The target is a GRAM domain-containing protein from Archaea.

Target sequence: MAKEVQKDPVLGEIKGKMPLYKNGLDMSGDIILCEEGLIVRAEGNTLKVPFRYVQMLEKASDMPLGKVGVEFEAYDQMGEKHYFSFGMSEQHFKTLKKAIGK

Starting nanobody, numbered sequentially along the chain: DVQLVESGGGLVQAGGSLGLSCAASGTDFELGLFGWYRQAPGKQREMVATSDSGVPAYYADSAKGRFTISRDNAKNTVYLQMNSLKPEDTAVYYCNYLDLSSRDDAERYWGQGTQVTVSS

All structures and binding outcomes here are computer predictions, not measurements.

## Trial 1

What follows from the binder edits Gly32 to Asp, Tyr58 to Trp and Arg108 to Lys? Gly32 grazes target Arg52, Tyr58 rests on target Gln77 and Met78, and Arg108 hydrogen-bonds to the backbone of target Gly79.

Prediction: The variant is expected to be a much weaker binder, with no reliable placement on the target. Lysine may lack arginine's reach, but any of the edits could be responsible. The starting design remains the current lead.

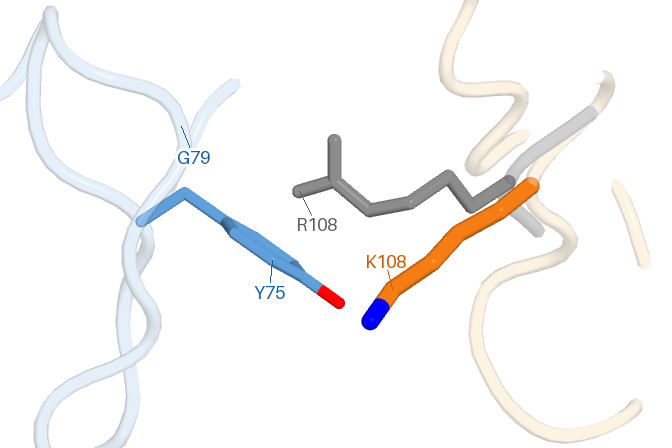
Arg108 to Lys, overlaid on the earlier pose near target Tyr75 and Gly79, with the old side chain gray, the new one orange and target residues blue. Only one of the repeated predictions is pictured each time, with dashes for its possible hydrogen bonds; the text goes by what most predictions agree on, which may be fewer bonds.

## Trial 2

In the binder's CDR3, Leu98 lies against target Tyr75, Arg103 brushes Val54 and Gln55, and Arg108 bonds to the Gly79 backbone. What about Leu98 to Trp, Arg103 to Lys and Arg108 to Leu?

Prediction: These edits are predicted to diminish binding sharply, leaving the pose uncertain. Leucine's side chain cannot donate a hydrogen bond, and tryptophan may crowd target Tyr75.

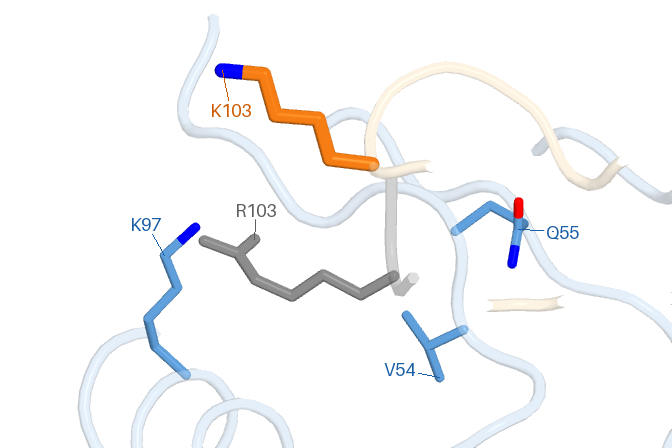
Arg103 to Lys, overlaid on the earlier pose near target Val54, Gln55 and Lys97.

## Trial 3

Binder Asp105 only skims target Gln55. What does Asp105 to Asn do?

Prediction: Expected binding is essentially unchanged, and the current lead stays. Asparagine makes the same faint contact, suggesting that the charge matters little here.

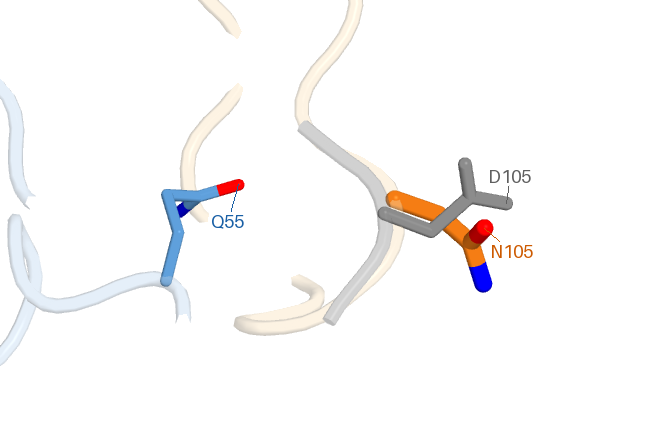
Asp105 to Asn beside target Gln55.

## Trial 4

How does the binder fare with Tyr58 to Leu, Ser102 to Asn and Arg108 to Thr? Tyr58 covers target Gln77 and Met78, Ser102 grazes Gln55, and Arg108 bonds to the Gly79 backbone.

Prediction: A far weaker binder is expected, without a dependable pose. Losing both a broad ring and a long hydrogen-bond donor is a plausible cause.

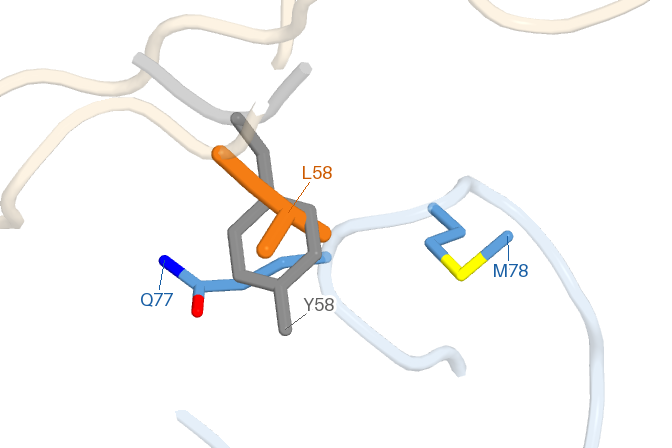
Tyr58 to Leu beside target Gln77 and Met78.

## Trial 5

The backbone of binder Leu31 hydrogen-bonds to target Arg52, Leu100 sits against Tyr53 and Tyr75, and Asp104 brushes Gln55. What comes of Leu31 to Met, Leu100 to Phe and Asp104 to Gly?

Prediction: The combination is predicted to boost binding and becomes the current lead. Phe100 keeps both target tyrosines and also reaches Arg52. Met31 loses the hydrogen bond and only grazes Arg52, while Gly104 still brushes Gln55. An aromatic ring plausibly suits this patch of rings and arginine, though the edits share the credit.

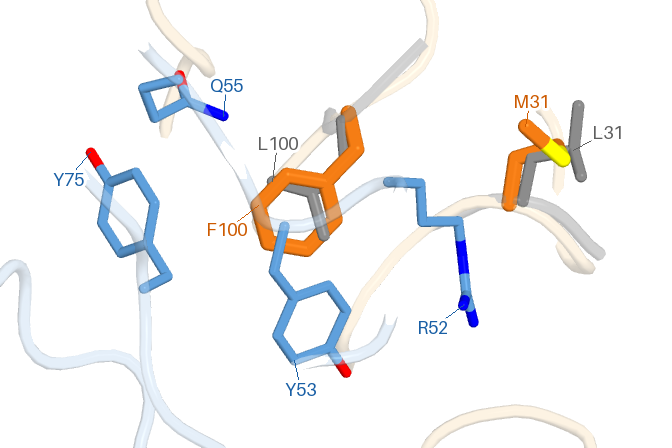
Leu100 to Phe and Leu31 to Met with target Arg52, Tyr53, Gln55 and Tyr75.

## Trial 6

What happens with Leu33 to Arg, Tyr58 to Phe and Phe100 to Leu? Binder Leu33 lightly touches target Tyr53 and the stretch from Asp76 to Gly79. Tyr58 rests on Met78, and Phe100 on Arg52, Tyr53 and Tyr75.

Prediction: Predicted binding is greatly diminished, and no convincing pose emerges. The starting design docks with Leu100, so suspicion falls more on the long, charged Arg33 or the missing hydroxyl at 58.

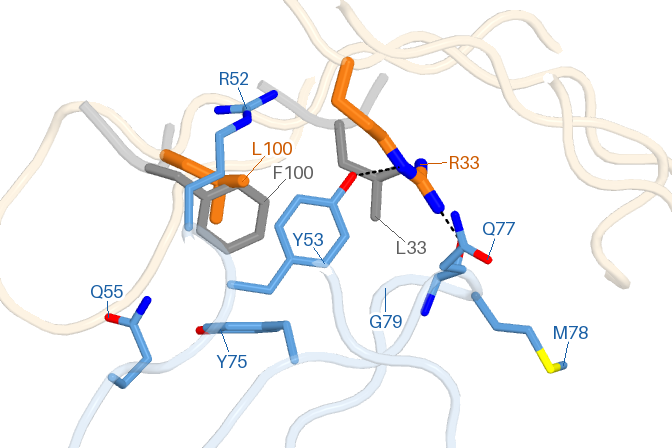
Phe100 to Leu and Leu33 to Arg with target Arg52, Tyr53, Gln55, Tyr75, Gln77, Met78 and Gly79.

## Trial 7

In the binder's CDR2, Thr50 hydrogen-bonds to the backbone of target Gln77 and leans on Met78, while Ser53 grazes Arg52. What is the effect of Thr50 to Ile and Ser53 to Asn?

Prediction: This pair is expected to make a weaker binder. Ile50 still meets Met78 but has no hydroxyl for the hydrogen bond, and Asn53 makes no lasting contact. The lost bond is the likelier explanation.

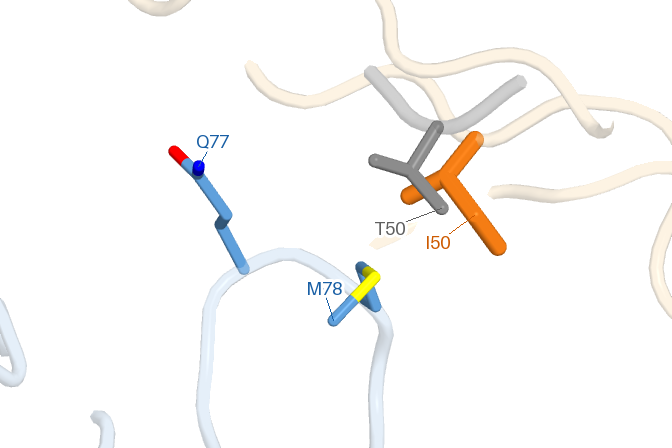
Thr50 to Ile beside target Gln77 and Met78.

## Trial 8

Binder Ser53 has just a glancing contact with target Arg52. How does Ser53 to Glu compare?

Prediction: Predicted binding holds about level, so the current lead keeps serine. Glu53 also only grazes Arg52, apparently not placed to form a salt bridge despite the opposite charges.

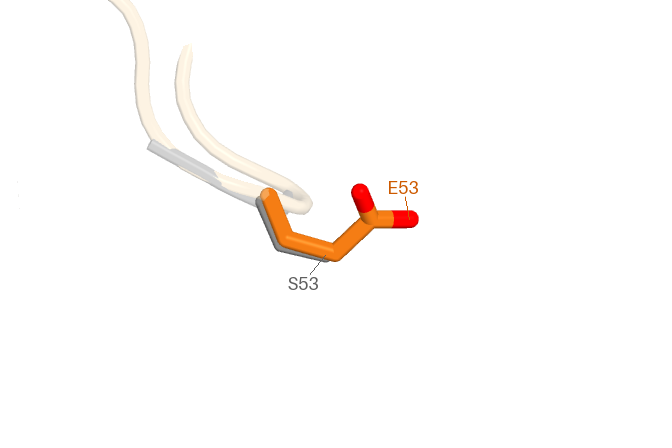
Ser53 to Glu, with no target residue close enough to draw.

## Trial 9

Binder Asp52 forms a salt bridge with target Arg52, and both hydrogen-bonds to and nestles against Tyr53. What does Asp52 to Leu bring?

Prediction: This single edit is predicted to diminish binding severely, with no trustworthy pose. Leucine is of broadly similar size but supports neither polar interaction, so the carboxylate appears to be an anchor.

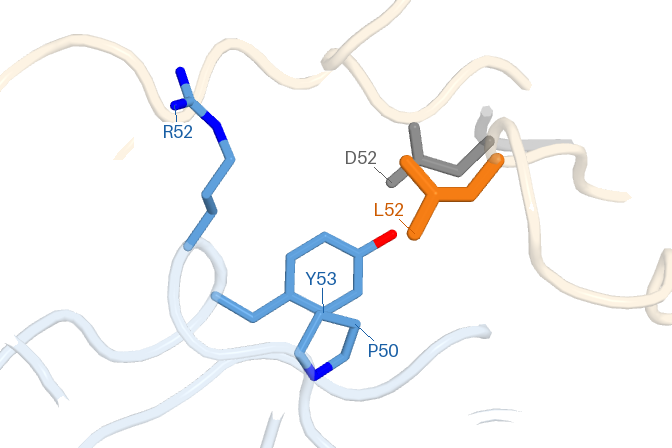
Asp52 to Leu near target Pro50, Arg52 and Tyr53.

## Trial 10

What about Phe100 to Pro, where the binder's ring lies against target Arg52, Tyr53 and Tyr75?

Prediction: Expect a much weaker binder that finds no settled position. Proline offers less surface than phenylalanine or leucine, and its rigid backbone may reshape CDR3.

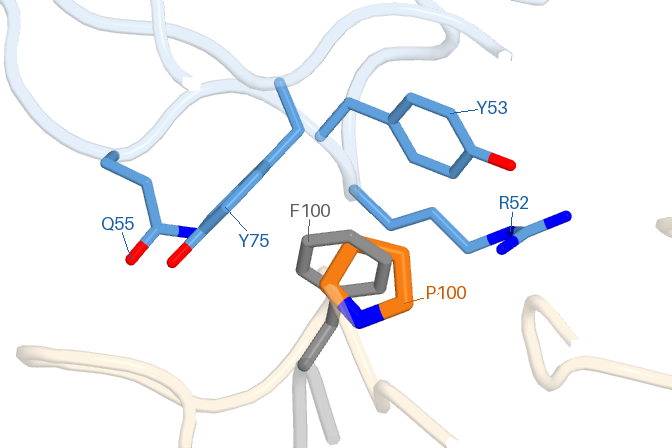
Phe100 to Pro among target Arg52, Tyr53, Gln55 and Tyr75.

## Trial 11

Binder Leu98 contacts target Tyr75, and Asp105 now lies near the like-charged target Glu73. How do Leu98 to Ile and Asp105 to His play out?

Prediction: The result is expected to be a stronger binder and takes over as the current lead. Ile98 adds Gly79 to its Tyr75 contact, and His105 brushes Gln55. Better fit and relief from repulsion could both help, although removing this charge with asparagine made little difference in the starting design.

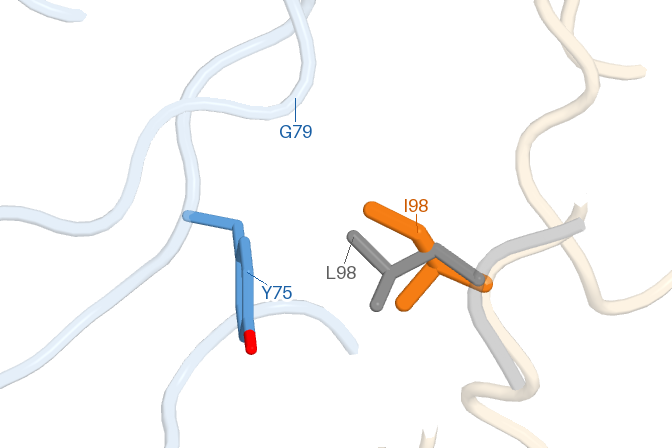
Leu98 to Ile beside target Tyr75 and Gly79.

## Trial 12

Binder Leu33 makes only light contact with target Tyr53 and Asp76 through Gly79. What follows from Leu33 to Thr?

Prediction: The edit is predicted to diminish binding greatly, and the pose becomes unreliable. Such faint contacts do not explain the loss. Leucine may fill a nonpolar space or support neighboring loops in a way threonine and arginine cannot.

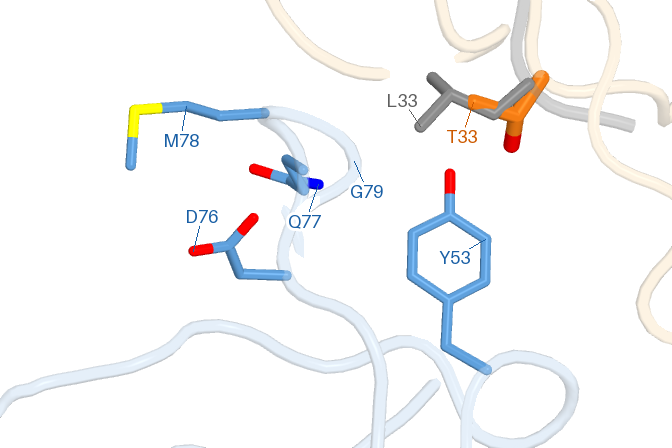
Leu33 to Thr, overlaid on the earlier pose near target Tyr53 and Asp76 through Gly79.

## Trial 13

What do Asp52 to Leu and Phe100 to Leu do together? Binder Asp52 makes its polar bonds to target Arg52 and Tyr53, and Phe100 touches both residues and Tyr75.

Prediction: The variant is expected to be a far weaker binder, although it docks. Leu52 merely rests against Arg52 and Tyr53, and Leu100 keeps the tyrosines but loses Arg52. Binder Ser53 gains a backbone hydrogen bond to Arg52, Val55 trades target Val10 for Pro50, and Ala106 loses its backbone bond to Gln55. Nonpolar contact seems a poor substitute for the salt bridge.

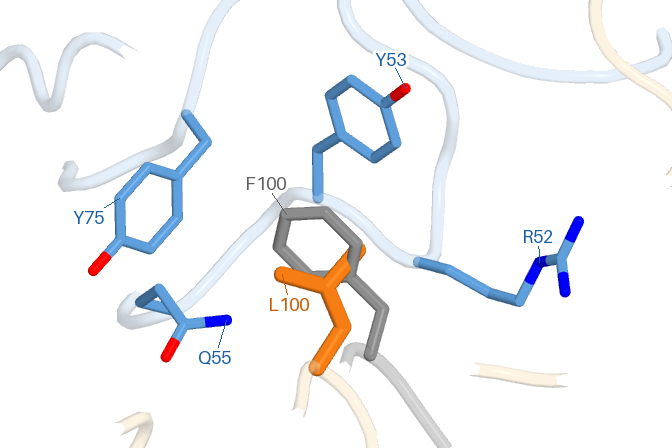
Phe100 to Leu among target Arg52, Tyr53, Gln55 and Tyr75.

## Trial 14

Binder Ile98 sits against target Tyr75 and Gly79, His105 skims Gln55, and Arg108 bonds to the Gly79 backbone. What comes of Ile98 to Trp, His105 to Arg and Arg108 to Gln?

Prediction: Together they are predicted to diminish binding steeply, with no clear pose. As in trial 2, a bulky ring at 98 accompanies the loss of Arg108, so their effects cannot be separated.

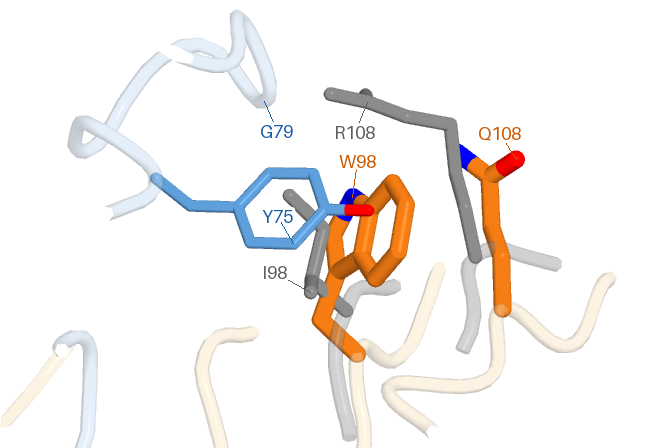
Ile98 to Trp and Arg108 to Gln near target Tyr75 and Gly79.

## Trial 15

How does the binder respond to Leu33 to Thr, Asp52 to Tyr and Val55 to Asp? Leu33 grazes target Tyr53 and Asp76 through Gly79, Asp52 bonds to Arg52 and Tyr53, and Val55 touches Val10.

Prediction: It is expected to be a much weaker binder, lacking a credible pose. Thr33 alone has that effect. Removing the salt bridge and placing a charge beside nonpolar Val10 may add to it.

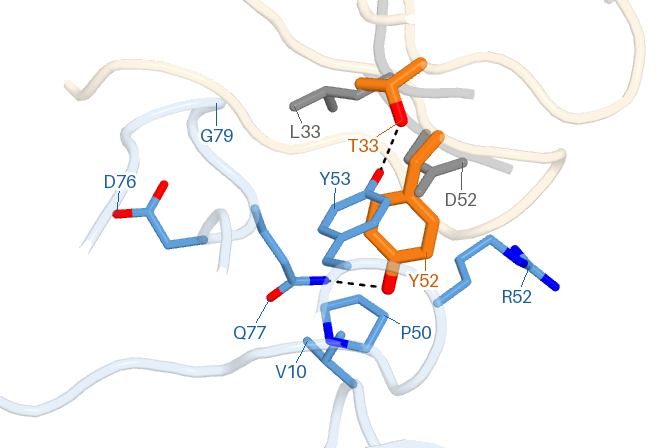
Asp52 to Tyr and Leu33 to Thr with target Val10, Pro50, Arg52, Tyr53, Asp76, Gln77 and Gly79.

## Trial 16

Binder Tyr58 rests on target Met78, and Phe100 on Arg52, Tyr53 and Tyr75. What happens with Tyr58 to Gln and Phe100 to Leu?

Prediction: The pair is predicted to diminish binding. Gln58 hydrogen-bonds to Gln77 and lies against it and Met78, while Leu100 loses Arg52. Binder Asp52 moves against Tyr53, and Arg103 meets target Ile100. These gains apparently do not make up for removing the aromatic rings.

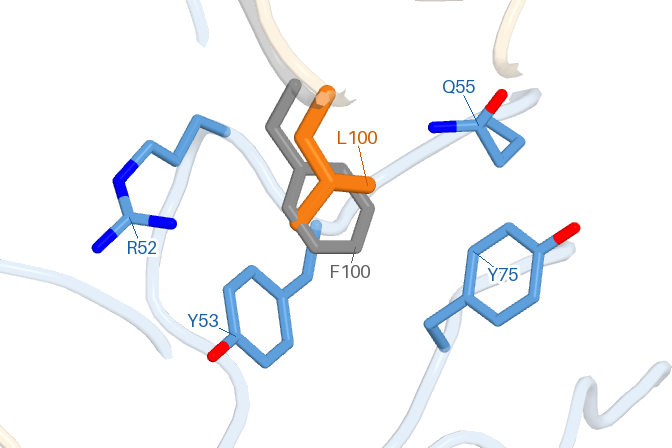
Phe100 to Leu with target Arg52, Tyr53, Gln55 and Tyr75.

## Trial 17

What is the effect of Thr50 to Ser, Tyr58 to Ala and Phe100 to Tyr? Binder Thr50 bonds to the target Gln77 backbone and shares Met78 with Tyr58, while Phe100 contacts Arg52, Tyr53 and Tyr75.

Prediction: A far weaker binder is expected, its placement unresolved. Serine and alanine both offer Met78 less nonpolar surface, which may be enough. The added hydroxyl at 100 cannot be judged separately.

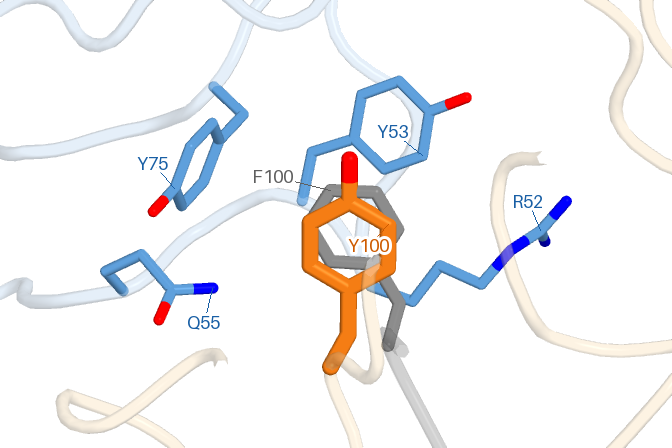
Phe100 to Tyr among target Arg52, Tyr53, Gln55 and Tyr75.

## Trial 18

Binder Val55, in CDR2, touches Val10 in a target loop. What does Val55 to Phe do?

Prediction: The edit is predicted to boost binding, giving a new current lead. Phe55 keeps Val10 and extends to target Glu36, Pro50 and Gln77. The larger ring probably covers surface that valine cannot reach.

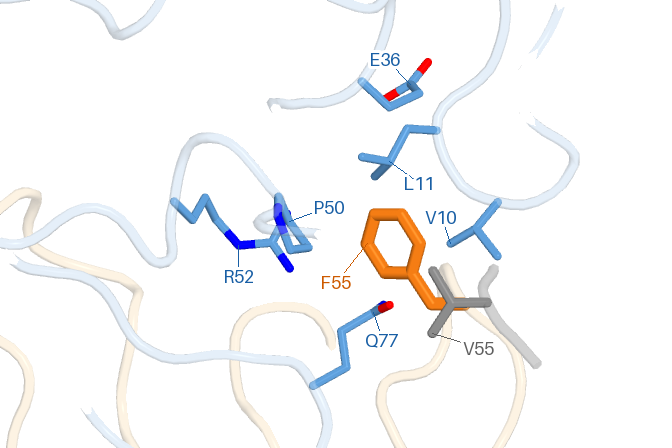
Val55 to Phe among target Val10, Leu11, Glu36, Pro50, Arg52 and Gln77.

## Trial 19

Binder Ile98 contacts target Tyr75 and Gly79. Arg103 now lies along target Phe51 and Arg52 and hydrogen-bonds to the backbone of target Ile100, while the His105 backbone bonds to Gln55. What follows from Ile98 to Tyr, Arg103 to Asp and His105 to Leu?

Prediction: The set is predicted to diminish binding heavily, leaving no reliable pose. Aspartate lacks arginine's reach and hydrogen-bond donors, and tyrosine may be too bulky at 98, though neither is tested alone.

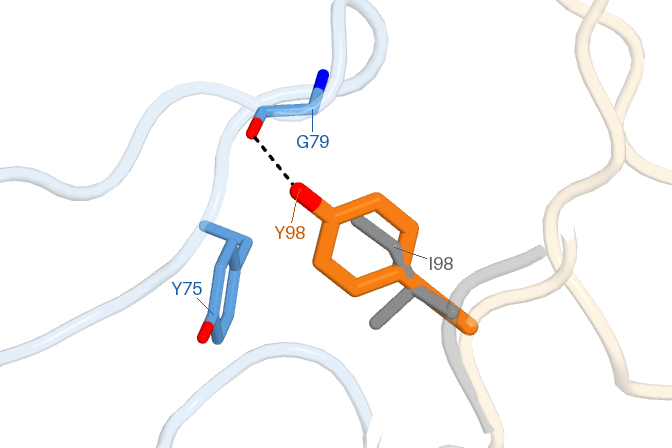
Ile98 to Tyr near target Tyr75 and Gly79.

## The resulting design

The best design comes from trial 18 and is expected to be a far stronger binder than the start, with a confidently modelled interface. It carries Leu31 to Met, Val55 to Phe, Leu98 to Ile, Leu100 to Phe, Asp104 to Gly and Asp105 to His.

Final sequence: DVQLVESGGGLVQAGGSLGLSCAASGTDFEMGLFGWYRQAPGKQREMVATSDSGFPAYYADSAKGRFTISRDNAKNTVYLQMNSLKPEDTAVYYCNYIDFSSRGHAERYWGQGTQVTVSS

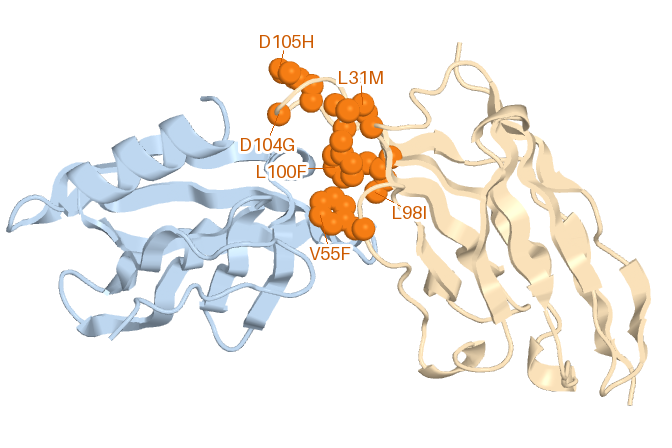
The final complex, with the target pale blue, the binder pale orange and side chains that differ from the start as orange spheres.

## What this target wants

At the target's helical Arg52 and Tyr53, the predictions favor a carboxylate at binder position 52, leucine at 33, and phenylalanine at 100, which also reaches Tyr75. Around target Gln77 and Met78, they favor threonine's hydroxyl at 50 and tyrosine at 58, with framework Met47 alongside. A large nonpolar ring at 55 suits the patch around target Val10 and Pro50.

Near target Tyr75 and Gly79, they favor a branched aliphatic residue at binder 98 and arginine at 108, while the backbones of His105 and Ala106 bond to target Gln55. Arg103 adds a hydrogen bond to the target Ile100 backbone. The preferences at 50, 58, 98, 103 and 108 rest on combined edits and are less certain.

The predictions argue most clearly against leucine at binder 52, threonine at 33 and proline at 100, and more tentatively against aromatic rings at 98. Extra charge at 53, on the fringe of the interface, brings no predicted benefit.